# Design review: a minibinder against a Bacteroidota OmpA family protein

The target was an OmpA family protein from Bacteroidota, possibly a single domain of it.

Target sequence: MKYCLLFLFTFLNIAAFAQDYKLEGNEVKIEKPVLFESGLAKLKPESTAALEIIKKYLDDKSYISLLRVECHTDNGGNENNNQLLSEKRAMTVCTALVKMGVDCKRLIAVGFGSTKPVADNGTAEGKVANRRISFINAALRSRPIGGMPVDGGGKVAGDICAQ

Starting binder sequence: SERLRRAVREARRLWRRYGGNPEAIERLERLVAERGDDVTKEEIFAALGLDPANREPLFDLIGALDDESADAFLRIYQ

Structure prediction before any mutation:
């Protein structure tokens, strides 16, 4: 009996630590990648695991009233094309989440192009780090909790609920 | 301020219901009584014994509060 309770406690603690995401500031960090076909706004199949984590996060936390999906590029190529690609990619992620059952009113898609780097675009590693999708808690209980979606050059990709 | 003090009382009720450390919420009550609207989110995390880099516990608390109490906390978070 004593060992059964200890064993159950151990399993519960392991499950509590096996979280697939963590919050860093307003950002939801996940270890699974969101991947696109090269130069396109088409999701690779490997992206499904990442989107399932985000859907579960939103289902478990009904008080998150708006999640911002940000898409960023590296500084390669034409900036106007990077901006358009980032908007389309952000929209593609949001549309996929809606198809999985996320309420479209809880999502906003923002493309940043190359305007908000997090690493040195002069290195291959920096470019990889800058090519990213970020999931940002933007509102709790319909109250904004951070900067505007366009701070730092971002552009709203369109109305997800009109798709 | 009166709104923030009320929000902390509601937070105390929920914190105890979910098995939270009563000393942590008492520290928060004292902090708010002393500093009023000058309280920062960093001070709230410190009083609750929470990691300021991980906002999830504070978000969960805000999610469980009534509308007026949640708004009081969210004004500080801004």
């Amino acid at each position: 009996m004593k060992y059964c309770l200890l064993f159950l406690f151990t399993f519960l603690n392991i499950a509590a630590f096996a979280q697939d995401y963590k919050l860093e500031g307003n950002e939801v960090k996940i270890e699974k990648p969101v991947l696109f076909e090269s130069g396109l706004a088409k999701l690779k199949p490997e992206s499904t695991a990442a989107l399932e984590i985000i859907k579960k996060y939103l289902d478990d936390k009904s008080y998150i009233s708006l999640l911002r999906v940000e898409c960023h590029t590296d500084n390669g190529g034409n900036e106007n094309n990077n901006q358009l690609l980032s908007e389309k990619r952000a929209m593609t992620v949001c549309t996929a989440l809606v198809k999985m059952g996320v309420d479209c009113k809880r999502l906003i898609a923002v493309g940043f192009g190359s305007t908000k780097p997090v690493a040195d675009n002069g290195t291959a590693e920096g470019k990889v780090a800058n090519r990213r999708i970020s999931f940002i808690n933007a509102a709790l209980r319909s109250r904004p909790i951070g900067g505007m979606p366009v701070d730092g050059g971002g552009k709203v990709a369109g109305d997800i609920c009109a798709q | 301020s009166e709104r923030l003090r009320r929000a902390v009382r509601e937070a105390r009720r929920l914190w105890r219901r979910y098995g939270g450390n009563p000393e942590a919420i008492e520290r928060l009550e004292r902090l708010v009584a002393e500093r009023g609207d000058d309280v920062t989110k960093e001070e709230i995390f410190a009083a609750l014994g929470l990691d300021p880099a991980n906002r999830e516990p504070l978000f969960d608390l805000i999610g469980a509060l009534d509308d007026e109490s949640a708004d009081a906390f969210l004004r500080i978070y801004q």

All structures and changes in binding described here were computational predictions, and none was confirmed by measurement.

## D66Q

D66Q appeared inconsequential for predicted binding, and the starting design remained the running best. Binder D66 sat in a loop and only grazed target R141, as did the glutamine. Its negative charge therefore seemed to contribute little, despite the nearby arginine.

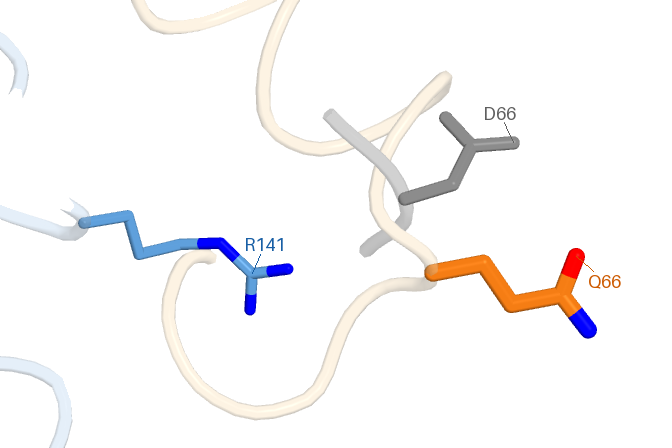
D66Q beside target R141, with the old side chain in gray, the new one in orange and the target's residues in blue. Only one of the repeated predictions is pictured each time, with dashes for its possible hydrogen bonds; only those that persist from model to model count as bonds in the text.

## E56Q

Checked in silico, E56Q looked like a wash and was not kept. In binder helix 4, E56 had hydrogen-bonded to target Q19 and Y21, rested against Y21, L23 and K61, and formed a salt bridge with K61. The neutral glutamine retained only the packing against target L23 and added a hydrogen bond to target Y63. Either that bond compensated, or the original polar contacts were worth little once the cost of shedding water was paid.

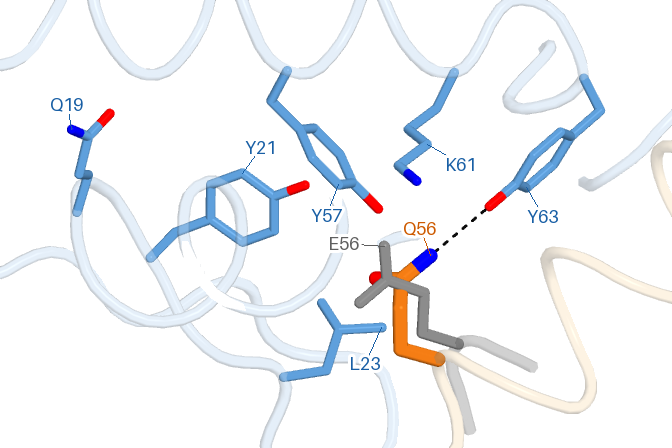
E56Q with target Q19, Y21, L23, Y57, K61 and Y63.

## N54D and F59L

With N54D and F59L included, the binder was predicted to fall far short of the running best, and both were dropped. Binder loop residue N54 had only brushed target L23, whereas F59 in helix 4 had nestled among target L23, Y63, N137, L140 and I145. The variant could not be placed reliably on the target. A leucine may have underfilled that largely hydrophobic patch, but its effect could not be separated from that of the new charge at position 54.

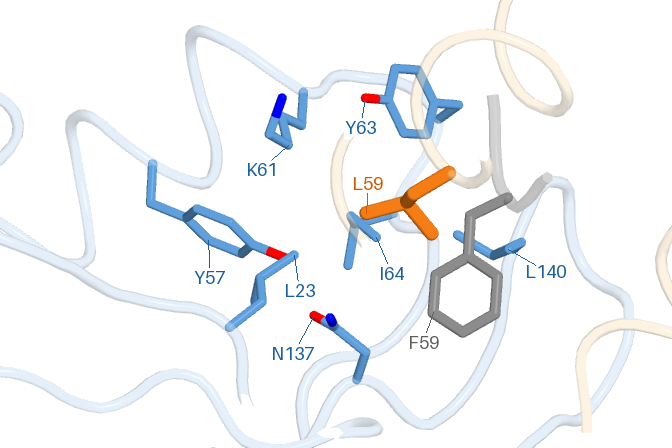
F59L among target residues including L23, Y63, N137 and L140.

## A53G

Relative to the running best, A53G seemed to leave modelled complex formation unaffected, so alanine stayed. This binder loop position made a backbone-to-backbone hydrogen bond with target G25 before and after the edit. Such a bond needs no side chain, which probably explained the tolerance.

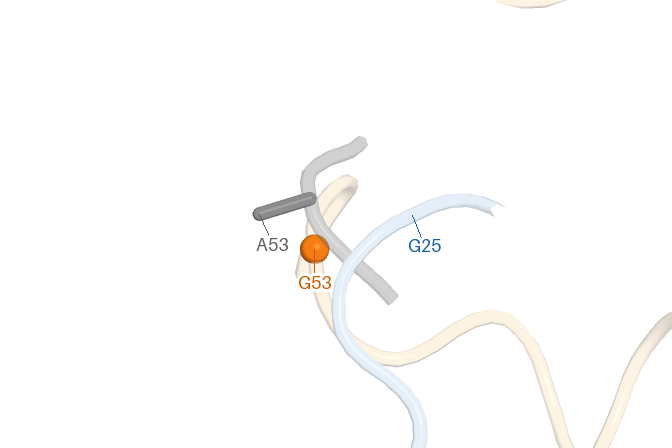
A53G beside target G25.

## G63P

G63P appeared severely detrimental to predicted binding and was rejected. The backbone of G63, in binder helix 4, had hydrogen-bonded to target R141, and with proline no dependable binding pose emerged. Proline lacks an amide hydrogen and restricts the backbone, so it plausibly distorted the helix where it met that arginine.

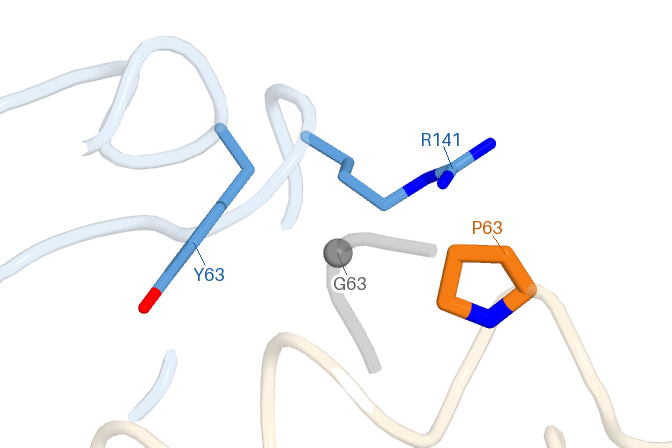
G63P with target Y63 and R141, the variant laid onto the earlier design's pose.

## L50S

In silico, L50S looked like a large upgrade, and the variant became the running best. Neither leucine nor serine at this binder loop position made lasting contact with the target, but the pose shifted. A small polar residue may have let the loop settle differently, although no direct contact explained the gain.

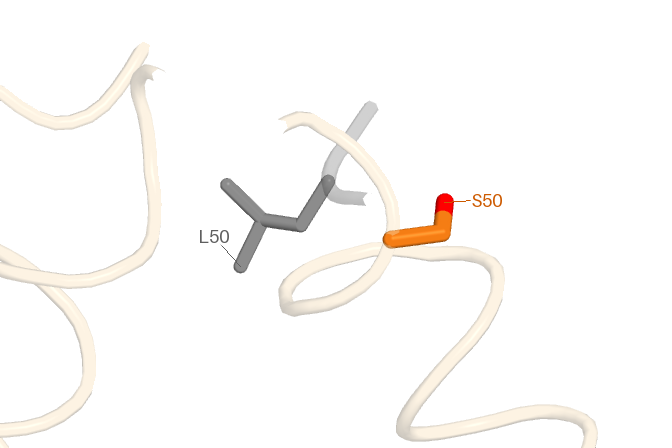
L50S, with the old binder laid onto the new pose and no target residue close enough to draw.

## G20D

With G20D included, the binder was expected to underperform the running best, now carrying L50S, by a wide margin. This binder loop position had no stable contact with the target before or after. Glycine, which was retained, may have allowed a turn that aspartate fitted poorly.

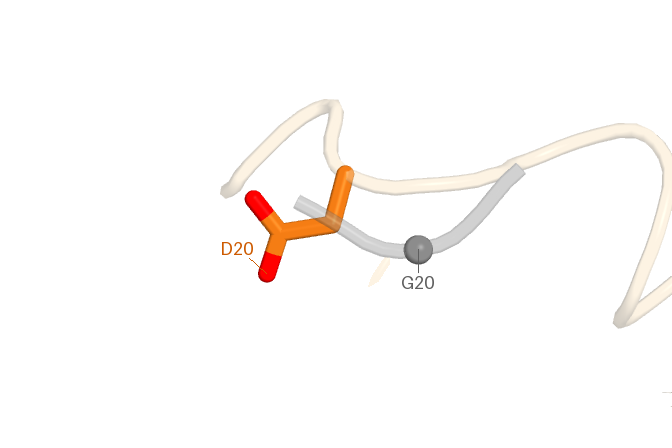
G20D, with the old binder laid onto the new pose and no target residue within drawing range.

## A7V

Relative to the running best, A7V seemed to strongly disfavor modelled complex formation and was discarded. Neither residue at this position in binder helix 1 engaged the target, so the contacts gave no explanation. Valine is bulkier and less suited to helices than alanine, and it may have disturbed the binder's own fold.

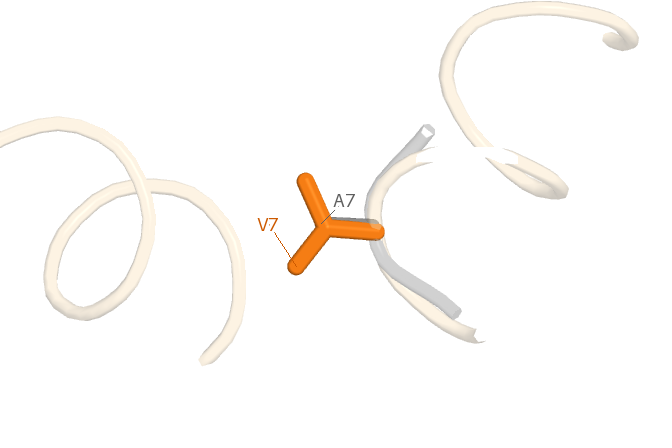
A7V, with the old binder laid onto the new pose and no target residue near enough to show.

## R55L and D60E

Together, R55L and D60E appeared highly detrimental to predicted binding, and neither was kept. Both lay in binder helix 4. R55 had leaned on target L23 and G25 and hydrogen-bonded to target N26, while leucine kept only the G25 contact.

Glutamate preserved binder D60's salt bridge with target K61 and a hydrogen bond to target Y63. It gained packing against that tyrosine but lost the backbone hydrogen bond to it. The losses at either position could have been responsible.

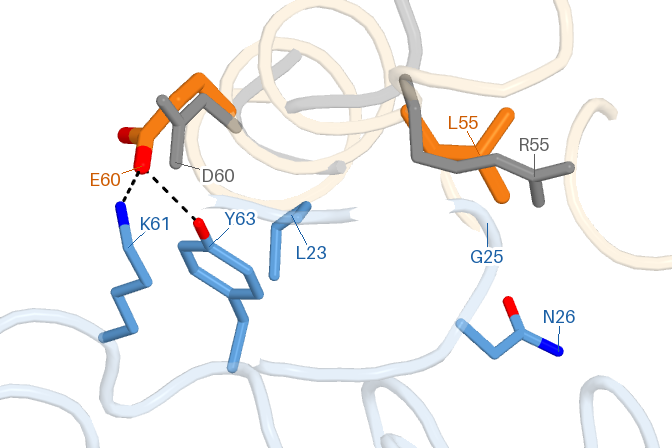
R55L and D60E with target L23, G25, N26, K61 and Y63.

## L4I

Checked computationally, L4I looked like a downgrade and was set aside. This position in binder helix 1 formed no persistent target contact with either side chain. Isoleucine branches closer to the backbone, which may have suited the helix or its internal packing less well.

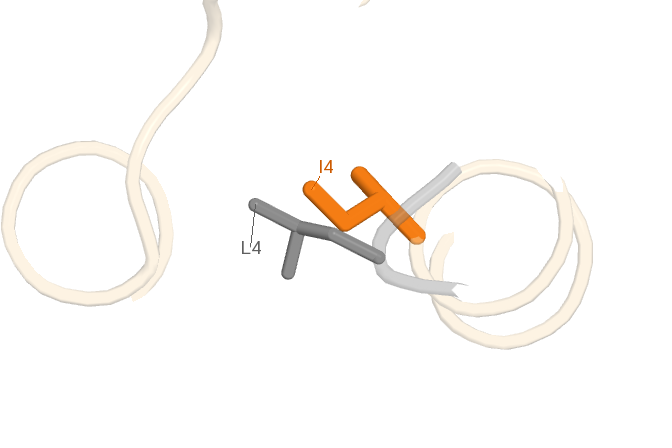
L4I, with no target residue close enough to draw.

## F59Q

As long as F59Q was included, the binder was predicted to trail far behind the running best, so phenylalanine stayed. Glutamine still lay against target Y63 and L140 and added hydrogen bonds to target N26 and N137, but it gave up the ring's packing against L23, N137 and I145. Elsewhere, binder A53 gained a backbone hydrogen bond with target G25, and binder E56 lost its bond to target Q19. New polar contacts apparently could not replace a large hydrophobic ring, a reading consistent with the earlier variant containing F59L.

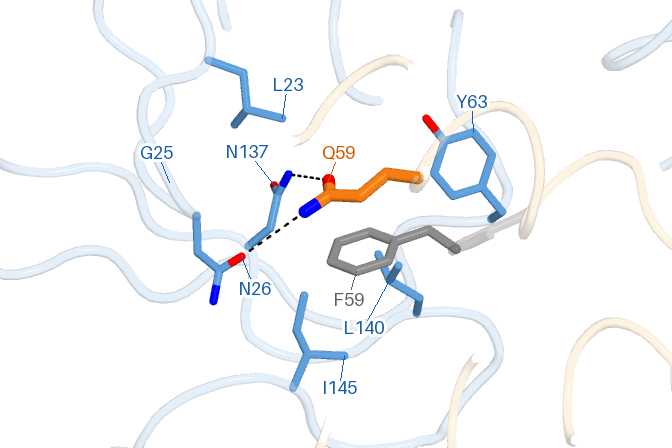
F59Q with target L23, G25, N26, Y63, N137, L140 and I145.

## I62M and G63P

Against the running best, I62M with G63P seemed to heavily disfavor computed complex formation, and the pair was dropped. In binder helix 4, I62 had packed against target L140, and both positions had made backbone hydrogen bonds to target R141. The variant had no trustworthy pose. Because G63P alone had already caused a similar loss, this result said little about methionine.

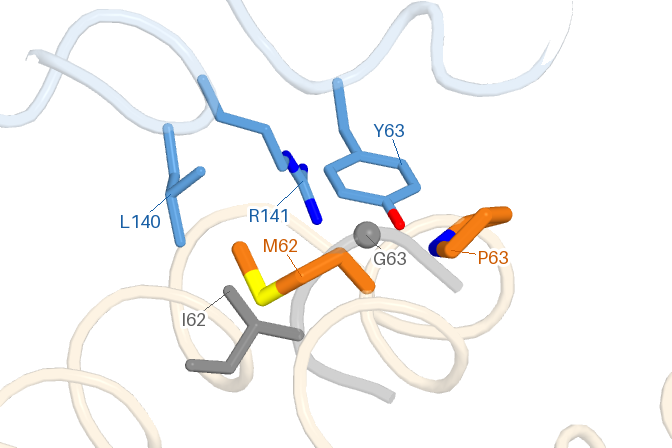
I62M and G63P with target Y63, L140 and R141.

## R55Y

R55Y appeared detrimental to predicted binding and was not adopted. Tyrosine lay against target G25 and N26 but lost the arginine's hydrogen bond to N26 and its contact with target L23. Binder A53 gained a backbone bond with target G25, which evidently did not compensate. R55L had shed the same contacts, suggesting that arginine's long chain and polar tip both mattered.

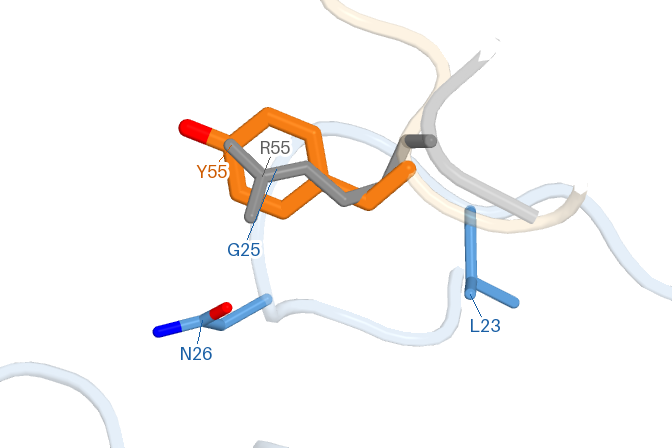
R55Y with target L23, G25 and N26.

## R9E and I25L

In silico, R9E with I25L looked like an upgrade, and both joined L50S in the running best. Position 9 in binder helix 1 and position 25 in helix 2 had no sustained target contact before or after. Glutamate may have eased repulsion in an arginine-rich helix, or leucine may have improved internal packing, but neither edit was tested alone.

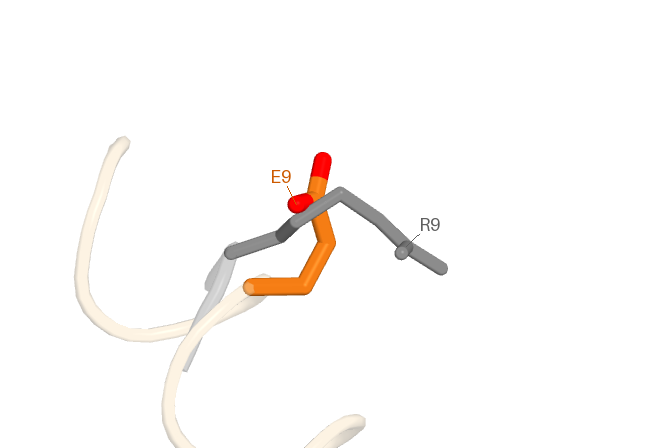
R9E, with no target residue near enough to show.

## K41Y

With K41Y included, the binder was predicted to outbind the running best, and the edit was carried forward. Position 41 in binder helix 3 held no lasting target contact as either residue, so the effect was probably indirect. Binder P52 and R55 gained backbone-to-backbone hydrogen bonds with target G25 and L23, respectively. Binder Y77 gained a hydrogen bond to target N26 while losing its packing against target I145. The tyrosine may have helped seat the binder's backbone along the target's L23 to G25 stretch.

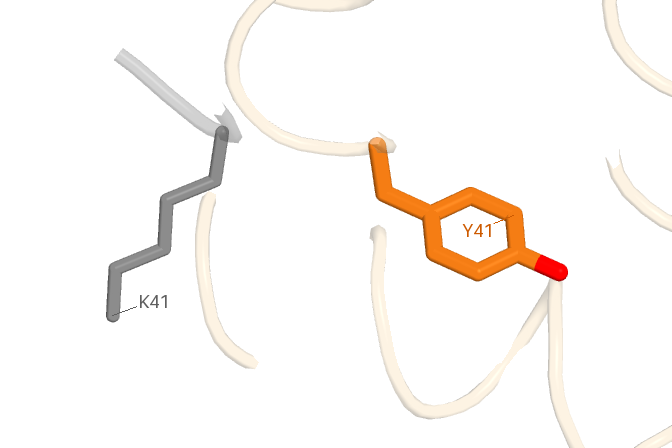
K41Y, with the old binder laid onto the new pose and no target residue within drawing range.

## I62R

Relative to the running best, I62R seemed to sharply disfavor modelled complex formation and was rejected. Binder I62 had supplied packing against target L140 and a backbone hydrogen bond to target R141, and the variant found no reliable placement. A long, positive side chain was probably a poor match for a hydrophobic spot beside another arginine.

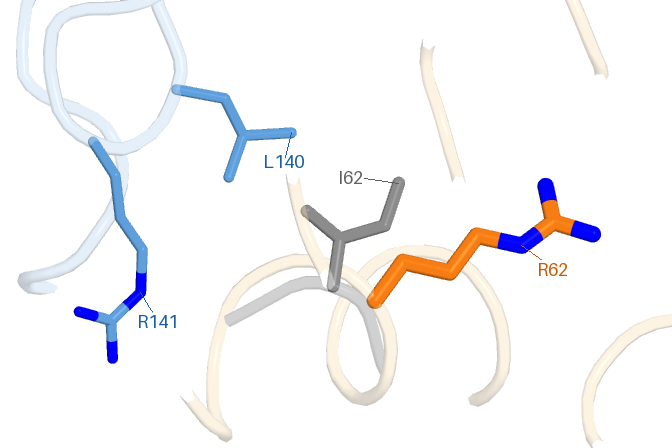
I62R with target L140 and R141.

## D60Y and L74W

D60Y with L74W appeared very detrimental to predicted binding, and both were discarded. Binder D60 had formed a salt bridge with target K61, along with hydrogen bonds and packing with target Y63. L74 in binder helix 5 had rested on target L140 and R143. The variant's pose was too uncertain to interpret. Lost charge pairing or crowding by either aromatic ring could have contributed.

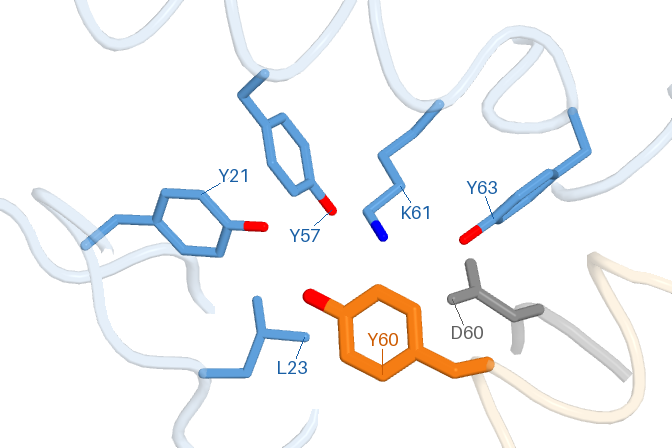
D60Y with target Y21, L23, Y57, K61 and Y63.

## D71E

Checked in silico, D71E looked like a wash, leaving the running best unchanged. In binder helix 5, glutamate maintained the aspartate's salt bridge with target R143 and added packing against it. Either acid apparently reached this flexible partner adequately.

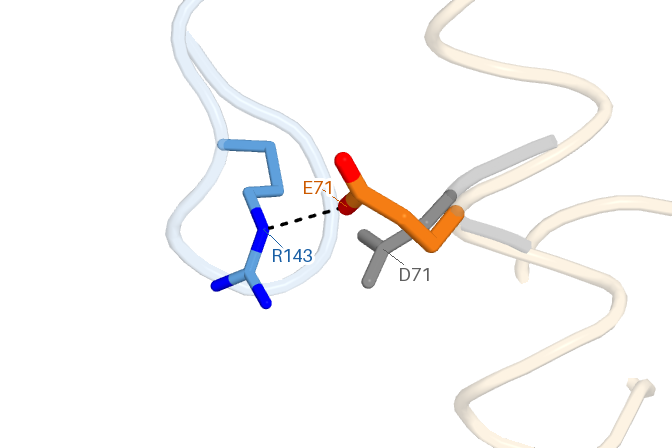
D71E beside target R143.

## The final design and what the predictions favored

The overall best design carried R9E, I25L, K41Y and L50S. It was predicted to bind far better than the starting design, with a confidently modelled interface.

Final binder sequence: SERLRRAVEEARRLWRRYGGNPEALERLERLVAERGDDVTYEEIFAALGSDPANREPLFDLIGALDDESADAFLRIYQ

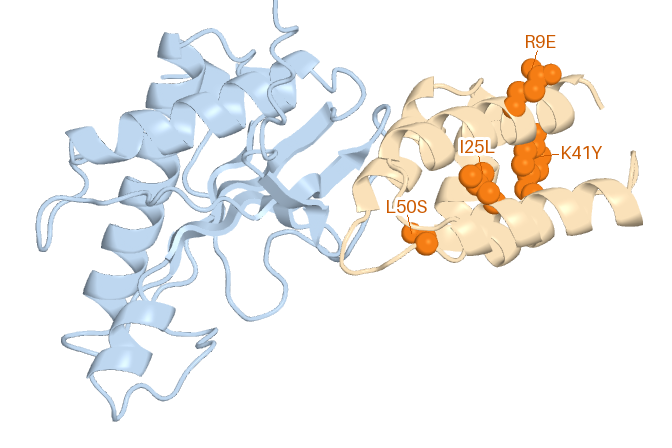
The whole final complex, with the target in pale blue, the binder in pale orange and the side chains that differ from the start as orange spheres.

The predictions favored an interface carried by binder helices 4 and 5 and the adjoining loops. Its hydrophobic center preferred a large aromatic residue, F59, against target L23, Y63, L140 and I145, with aliphatic binder I62 and L74 meeting target L140. Arginine was preferred at binder position 55. Acidic binder E56 and D60 paired with target K61, and binder D67 and D71 with the target's R141 and R143 region. Binder position 56 tolerated glutamine and position 71 either acid, while positions 60 and 74 were never edited alone.

Backbone hydrogen bonds completed the modelled site, joining binder P52 and R55 to target G25 and L23, and binder I62, G63 and L65 to target R141. At the binder's end, Y77 and Q78 bonded to target N26 and P144.

On the binder, the predictions argued against proline at 63, arginine at 62 and a smaller or polar residue at 59. Every predicted gain came from positions without steady target contact, yet so did the losses from L4I, A7V and G20D. The favored approach was to preserve the hydrophobic center and backbone bonds while testing edits to the supporting fold case by case.